# Reading a minibinder's interface with a DUF2750 protein, swap by swap

The target is a DUF2750 domain-containing protein from Chromatiaceae: MSAPLSASELSGVFSQPAPDRYTFFLTEATLQDKVWTLKGAGGFVTFSDEEGRDCFPFWPAPEFAEALANDDWSDCEAEPLALAVFMERWLTGMTRDGRLVAVFPAPDGSCIVMDPQTLLQDLEEERNQPD

The starting design is a 90-residue minibinder: SKKRLIFLLYQKIKNRARLFMPKHPEKFEEFVAEMKEILPKALDGKYEEVRRELMELVEKYGGVNPEGYEDFKKDMEELIAKKIEKIKNN

In silico complex, binder last:
């Protein structure tokens, strides 16, 4: 259980390079046993990559997702997914459907975008680590 | 613990290598495999050997993305030096 993040704490994490935010995401998702996305009236948020493929964004805490709920996403709210549901149902379904995951997008638009199977394997590695 | 710190370094190196060679998954997998042979030596106190071999590994794959190599090398050198010191002092 943690207190809500301050604006300076959010900015500090968002300013990290995408590979470090990716490591942060893996650690927090495993520790908190959940991930967060954004959901509006039309469903879960996506955006297209340069090749037209659907990218689904995910964040390690609701405050990060909420920081991205602006402009086109201003009517969206942070939605939790249990880590097991995310790994077993979402990542496997997106792999089947040829969709991509965008891990921990920052306000500057940067993030790691990858195949869901790669994220699944990395989450499995994180869960299996020694203390 | 030293094991946890070594795993975190592994993750940070892996993620940077993934970004450095996004169109060469076979080279990326080779890089990761070699890194997995190097990093455990830090548990044996072979810190200078690990630092040197990781930078040799970075250099070995530099030709995969020549335009990005200078930034990749600088970033990796700073990361590895900082984290090896942290592991050594834990």
């Amino acid at each position: 259980m943690s207190a809500p993040l301050s604006a300076s704490e959010l900015s500090g994490v968002f300013s990290q390079p995408a590979p470090d935010r990716y490591t942060f995401f893996l650690t927090e998702a495993t520790l908190q046993d959940k991930v967060w996305t954004l959901k509006g009236a039309g469903g879960f948020v996506t955006f297209s990559d340069e090749e037209g493929r659907d990218c689904f964004p995910f964040w390690p805490a609701p405050e990060f997702a909420e920081a991205l709920a602006n402009d086109d996403w201003s009517d969206c709210e942070a939605e939790p997914l249990a880590l097991a549901v995310f790994m077993e149902r979402w990542l496997t379904g997106m792999t089947r459907d040829g969709r991509l995951v965008a891990v921990f997008p920052a306000p500057d638009g940067s993030c790691i975008v990858m195949d869901p199977q790669t994220l699944l394997q990395d989450l499995e590695e994180e869960r299996n680590q020694p203390d | 613990s030293k094991k946890r710190l070594i795993f975190l370094l592994y993750q940070k190196i892996k993620n940077r290598a993934r970004l450095f060679m996004p169109k060469h998954p076979e080279k990326f997998e080779e890089f990761v495999a070699e890194m997995k042979e190097i990093l455990p030596k830090a548990l044996d106190g072979k810190y200078e050997e690990v630092r040197r071999e990781l930078m040799e590994l970075v250099e070995k794959y530099g030709g995969v993305n020549p335009e990005g190599y200078e930034d990749f090398k600088k970033d990796m050198e700073e990361l590895i030096a900082k984290k090896i010191e942290k592991i050594k002092n834990n």

The site on the target is mostly helical. One stretch supplies Pro19, Asp20, Tyr22, Thr23, Leu26 and Thr27, and another supplies Thr118, Asp122, Glu125 and Glu126. Strand residues Ile112 and Met114 and the loop residue Pro130 complete it, and the binder lays its first helix against this surface.

However plausible they look, all the structures and binding effects here are computed, not measured. Each mutant carries one swap and is compared with the incumbent, the leading design at that point.

## 1. Leucine in place of Arg4

If you tried leucine in place of the binder's Arg4, what outcome for binding would you anticipate?

A decline is predicted. Arg4, near the start of the first helix, forms a salt bridge with the target's Glu126. Leucine is shorter and uncharged, and the mutant cannot be placed on the target with confidence. The missing charge pair is the likely cause, and the starting design remains the incumbent.

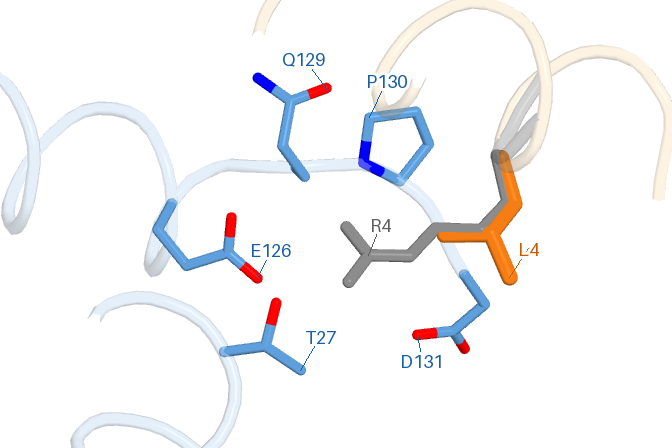
Leucine (orange) in place of Arg4 (gray), overlaid on the earlier pose, with target residues including Glu126 and Gln129 in blue. The close-ups each come from a single predicted structure, whose polar contacts are dashed; the discussion ignores those that don't recur across predictions.

## 2. Leucine in place of Gln11

Is binding gained or reduced with leucine in place of the binder's Gln11?

Gained, according to the prediction. From the first helix, Gln11 only grazes the target's Thr23, Leu26 and Glu126, whereas leucine settles against Thr23 and Leu26. The threonine's methyl group and the target's leucine offer a small nonpolar patch, which probably suits a hydrocarbon side chain better than an amide. This mutant becomes the incumbent.

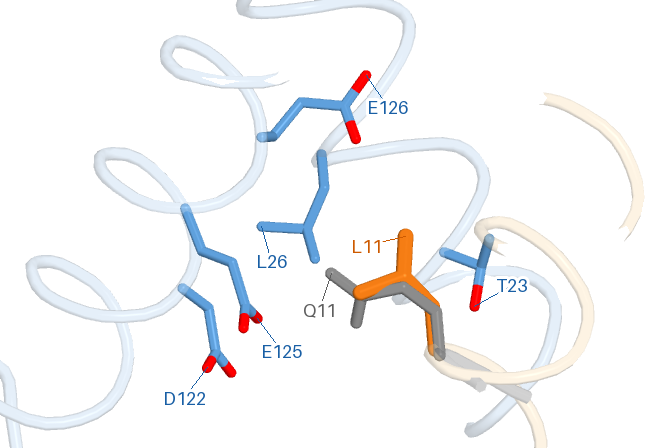
Leucine in place of Gln11, with the target's Thr23, Leu26 and Glu126.

## 3. Isoleucine in place of Val32

Tighter or looser binding after putting isoleucine in place of the binder's Val32?

Neither, really, as modelled. Position 32 lies in the second helix, and neither residue keeps any lasting contact with the target. One extra carbon there seems to matter little, and valine stays.

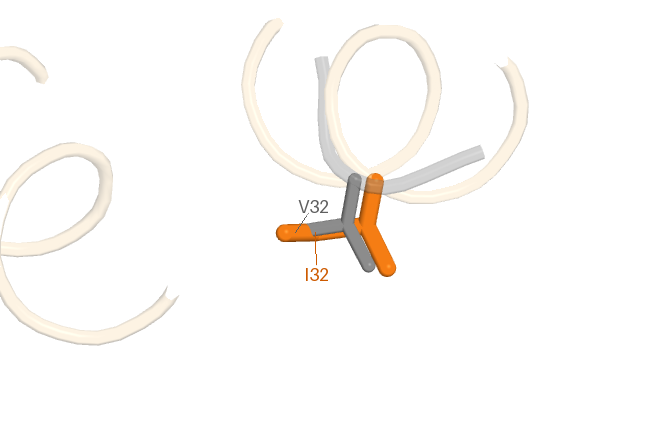
Isoleucine in place of Val32, with no target residue near enough to draw.

## 4. Glutamate in place of Lys3

Would glutamate in place of Lys3 hurt the binder's grip on the target?

Yes, it is expected to weaken binding. Lys3, in the first helix, has no regular partner on the target, so no lost contact explains why the mutant's placement becomes uncertain. Reversing a charge near the target's acidic end, which includes Asp131, may bring repulsion. The swap is dropped.

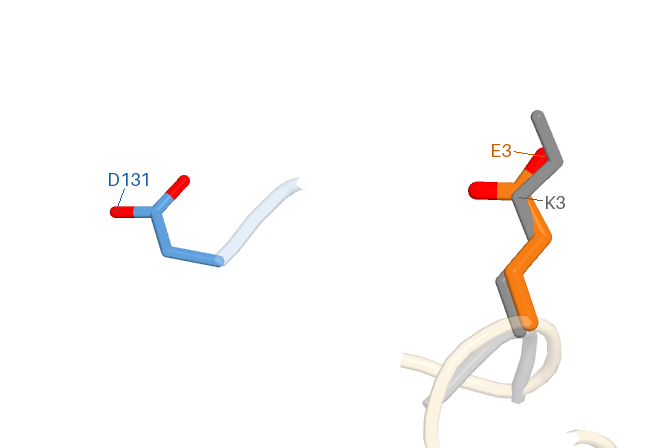
Glutamate in place of Lys3, with the target's Asp131.

## 5. Tyrosine in place of Arg4

Would tyrosine in place of the binder's Arg4 be considered an affinity-maturing change?

No, it sharply erodes predicted affinity. Tyrosine can donate a hydrogen bond, but it cannot reproduce arginine's salt bridge to the target's Glu126, and no reliable complex emerges. Both leucine and tyrosine fall short here, which suggests that the positive charge matters. Arg4 is kept.

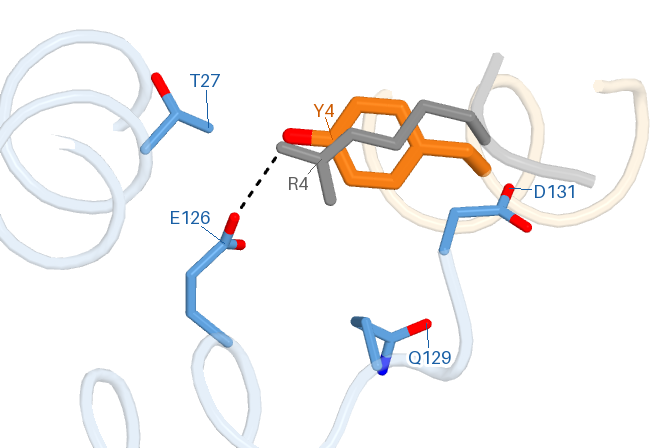
Tyrosine in place of Arg4, with the target's Thr27, Glu126, Gln129 and Asp131.

## 6. Threonine in place of Lys14

What would you anticipate for binding with threonine in place of the binder's Lys14?

A steep decline, in the prediction. Lys14 reaches from the first helix to both Asp122 and Glu125, which sit about one turn apart on a target helix. Threonine has neither the length nor the charge for these salt bridges, which probably explains why the mutant finds no dependable position on the target. The incumbent stands.

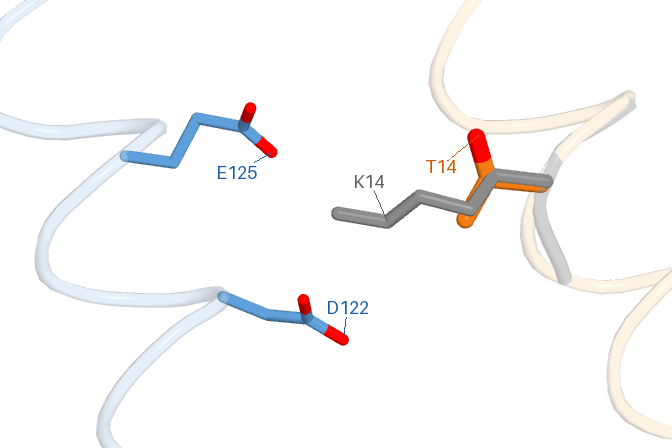
Threonine in place of Lys14, overlaid on the earlier pose, with the target's Asp122 and Glu125.

## 7. Lysine in place of Phe7

Is binding gained or reduced with lysine in place of the binder's Phe7?

Greatly reduced, as computed. Phe7, in the first helix, rests against the target's Glu125, Glu126 and Gln129. Lysine might seem a natural partner for two glutamates, yet it leaves the binding arrangement in doubt. These target side chains also have carbon stems, and a broad ring probably covers them better than a flexible chain does. Phe7 stays.

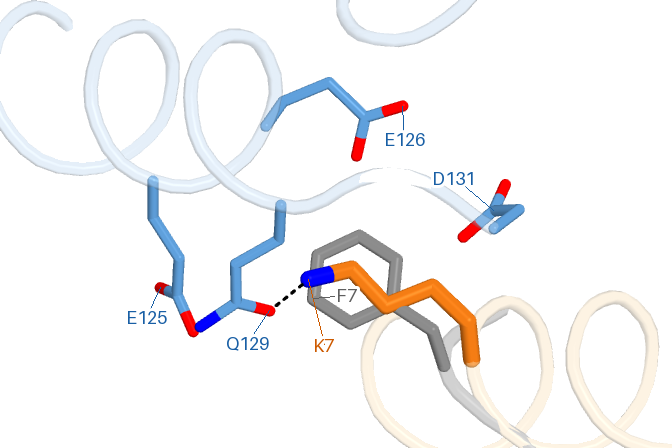
Lysine in place of Phe7, with the target's Glu125, Glu126 and Gln129.

## 8. Alanine in place of Pro22

Tighter or looser binding after putting alanine in place of the binder's Pro22?

Tighter, by prediction. Position 22 sits in the loop after the first helix, and neither residue engages the target consistently, so contacts do not explain the gain. Removing proline's backbone constraint may let the binder settle differently, though that is conjecture. Ala22 joins Leu11 in the new incumbent.

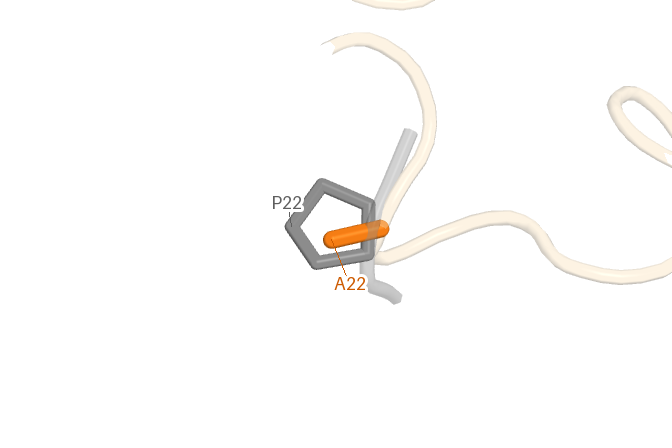
Alanine in place of Pro22, with no target residue within drawing range.

## 9. Phenylalanine in place of Lys14

Would phenylalanine in place of Lys14 hurt the binder's grip on the target?

Yes, modelled binding weakens greatly. Phenylalanine is larger than the threonine tried earlier, but it likewise has no charge to offer the target's Asp122 and Glu125. The mutant yields no trustworthy complex, so bulk appears to be no substitute for lysine's two salt bridges. The swap is discarded.

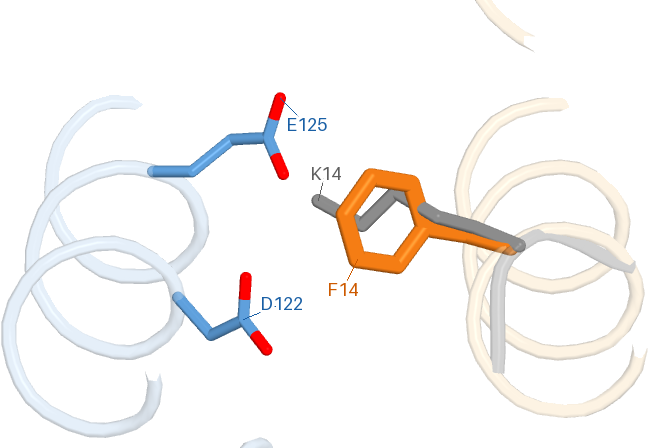
Phenylalanine in place of Lys14, overlaid on the earlier pose, with the target's Asp122 and Glu125.

## 10. Glutamine in place of Leu11

Would glutamine in place of the binder's Leu11 count as an affinity-maturing change?

No, predicted affinity falls a long way. This restores the original residue, now with Ala22 present. Glutamine still lies against the target's Thr23 and gains a hydrogen bond to Glu126, but the contact with Leu26 disappears. Farther along the helix, the binder's Arg18 also loses its packing against the target's Thr118. The new hydrogen bond apparently cannot repay those losses, and Leu11 is retained.

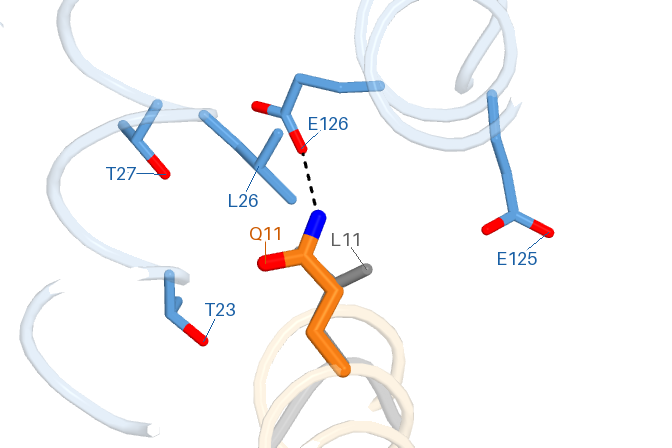
Glutamine in place of Leu11, with the target's Thr23, Leu26 and Glu126.

## 11. Serine in place of Leu19

If you tried serine in place of the binder's Leu19, what would you expect of binding?

A large computed decline. Leu19, at the far end of the first helix, nestles against the target's Pro19 and Ile112. Both are nonpolar, and the small, polar serine would probably leave them uncovered. How this mutant sits on the target is unresolved, and leucine stays.

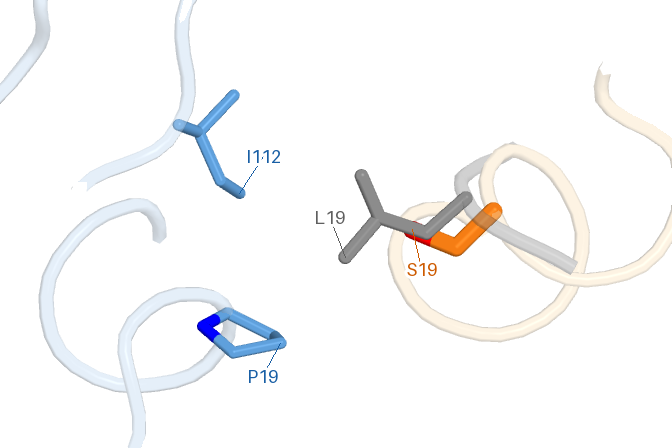
Serine in place of Leu19, with the target's Pro19 and Ile112.

## 12. Glutamate in place of Lys14

Is binding gained or reduced with glutamate in place of the binder's Lys14?

Heavily reduced, the prediction says. Where lysine pairs with the target's Asp122 and Glu125, glutamate would bring a third negative charge, and no convincing bound arrangement is found. Repulsion may contribute, but neutral residues also fare very badly here, so losing the positive charge may be explanation enough. The incumbent is unchanged.

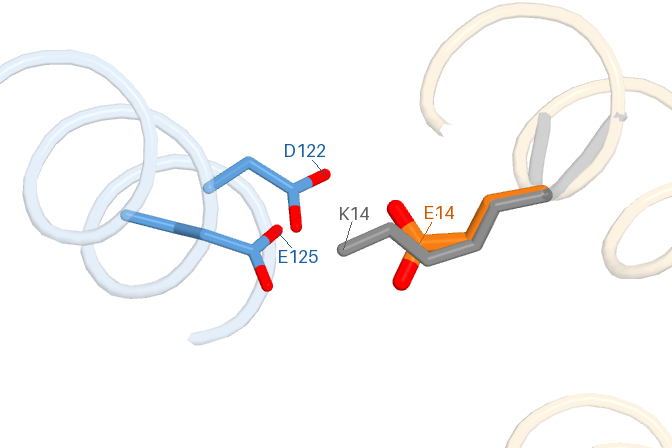
Glutamate in place of Lys14, overlaid on the earlier pose, with the target's Asp122 and Glu125.

## 13. Phenylalanine in place of Arg16

Tighter or looser binding after putting phenylalanine in place of the binder's Arg16?

Much looser, as modelled. Arg16 does two jobs from the first helix, leaning on the target's Pro19 and forming a salt bridge with Asp20. A ring could in principle cover the proline, but it cannot pair with the aspartate. That may be why the mutant's docking is unreliable, and Arg16 remains.

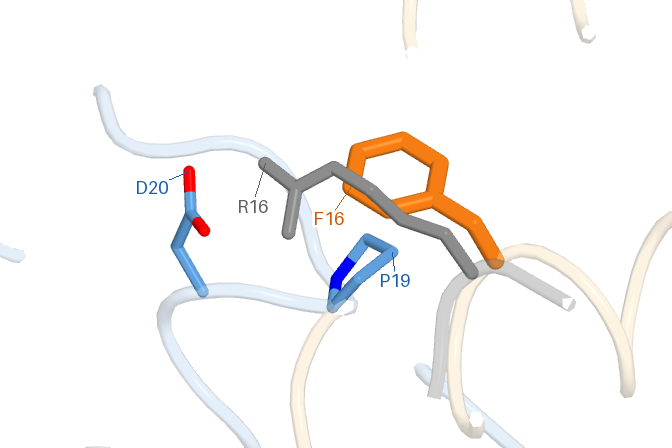
Phenylalanine in place of Arg16, with the target's Pro19 and Asp20.

## 14. Leucine in place of Tyr10

Would leucine in place of Tyr10 hurt the binder's grip on the target?

Yes, it is predicted to weaken binding severely. Tyr10, in the first helix, both lies against the target's Glu125 and hydrogen-bonds to it. Leucine lacks the ring and the hydroxyl, and the mutant cannot be positioned with any certainty. Either feature could matter, since this swap removes both. Tyrosine is kept.

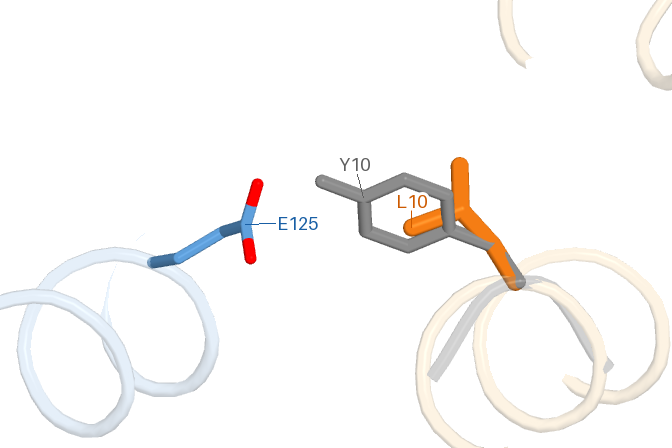
Leucine in place of Tyr10, overlaid on the earlier pose, with the target's Glu125.

## 15. Valine in place of Asn15

Would valine in place of the binder's Asn15 be considered an affinity-maturing change?

Yes, it raises predicted affinity substantially. In the incumbent's first helix, Asn15 touches the target's Tyr22 and hydrogen-bonds to Thr23. Valine gives up that bond but fits against both Pro19 and Tyr22. Their rings probably favor a compact nonpolar neighbor, which also avoids the cost of stripping water from an amide. Val15 joins Leu11 and Ala22 in the incumbent.

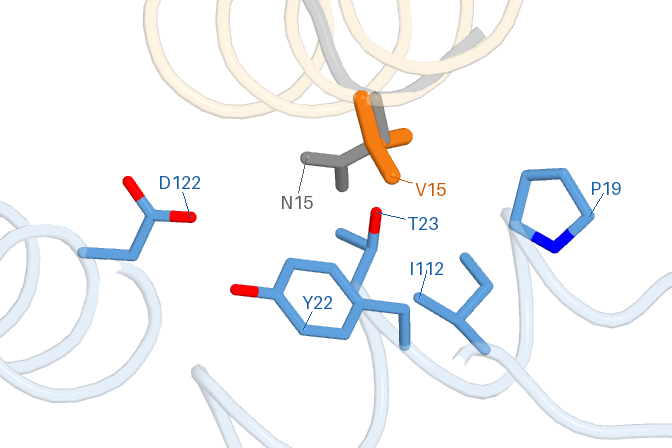
Valine in place of Asn15, with the target's Pro19, Tyr22 and Thr23.

## 16. Tyrosine in place of Lys14

What outcome for binding would you anticipate from tyrosine in place of the binder's Lys14?

A major decline is predicted. A hydroxyl could donate a hydrogen bond to the target's Asp122 or Glu125, but it cannot replace salt bridges to both. Even with Val15 present, the mutant has no well-defined place on the target. Like threonine, phenylalanine and glutamate, tyrosine lacks the positive charge this spot seems to need, so Lys14 stays.

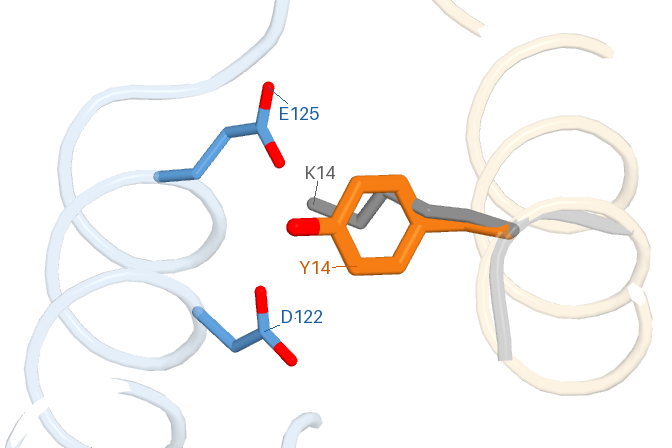
Tyrosine in place of Lys14, overlaid on the earlier pose, with the target's Asp122 and Glu125.

## 17. Glutamine in place of Glu49

Is binding gained or reduced with glutamine in place of the binder's Glu49?

Neither; the prediction is essentially unchanged. Position 49 is in the third helix, and neither side chain maintains contact with the target. Removing a charge away from the interface appears to make little difference, and the swap is not adopted.

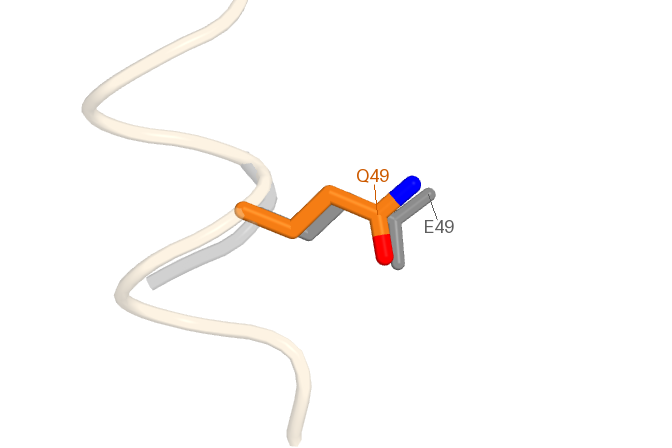
Glutamine in place of Glu49, with no target residue close enough to show.

## What does this target want from a binder?

The best design overall carries Leu11, Val15 and Ala22. Its interface is modelled with confidence, and its predicted binding is far better than that of the starting design.

Its sequence is: SKKRLIFLLYLKIKVRARLFMAKHPEKFEEFVAEMKEILPKALDGKYEEVRRELMELVEKYGGVNPEGYEDFKKDMEELIAKKIEKIKNN

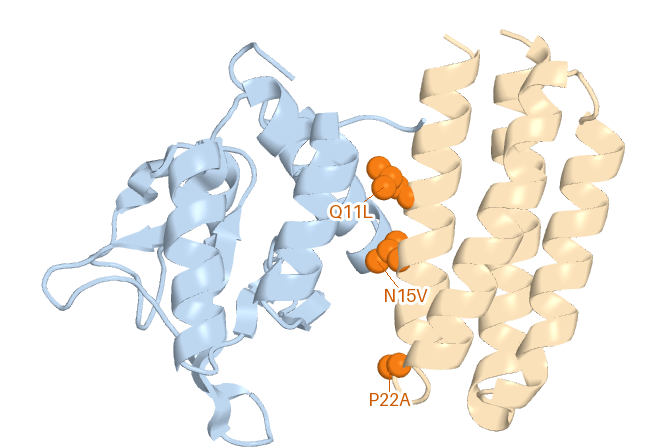
The final complex, with the target in pale blue, the binder in pale orange and the side chains that differ from the start as orange spheres.

The predictions favor a helix with a nonpolar stripe flanked by positive charges. Along the stripe, the binder's Leu11 meets the target's Thr23 and Leu26, Val15 meets Pro19 and Tyr22, and Leu19 meets Ile112. At positions 11 and 15, nonpolar packing is preferred even over an amide that makes a hydrogen bond. Aromatic residues suit positions 7 and 10, where the binder's Phe7 covers the target's Glu125, Glu126 and Pro130, and Tyr10 hydrogen-bonds to Glu125.

For the target's acidic residues, the predictions favor long, positively charged partners: the binder's Arg4 for Glu126, Lys14 for Asp122 and Glu125, and Arg16 for Asp20. In the final model the binder's Lys12, Arg18 and Lys36 add salt bridges to Asp20, Asp122 and Glu125 respectively, although no mutant tests them. Away from the interface, alanine is favored over proline at binder position 22, for reasons the contacts do not reveal.

The predictions argue against removing the binder's positive charge at 4, 14 or 16, placing an acid at 3, trading the rings at 7 and 10 for lysine and leucine, or putting polar side chains at 11, 15 or 19.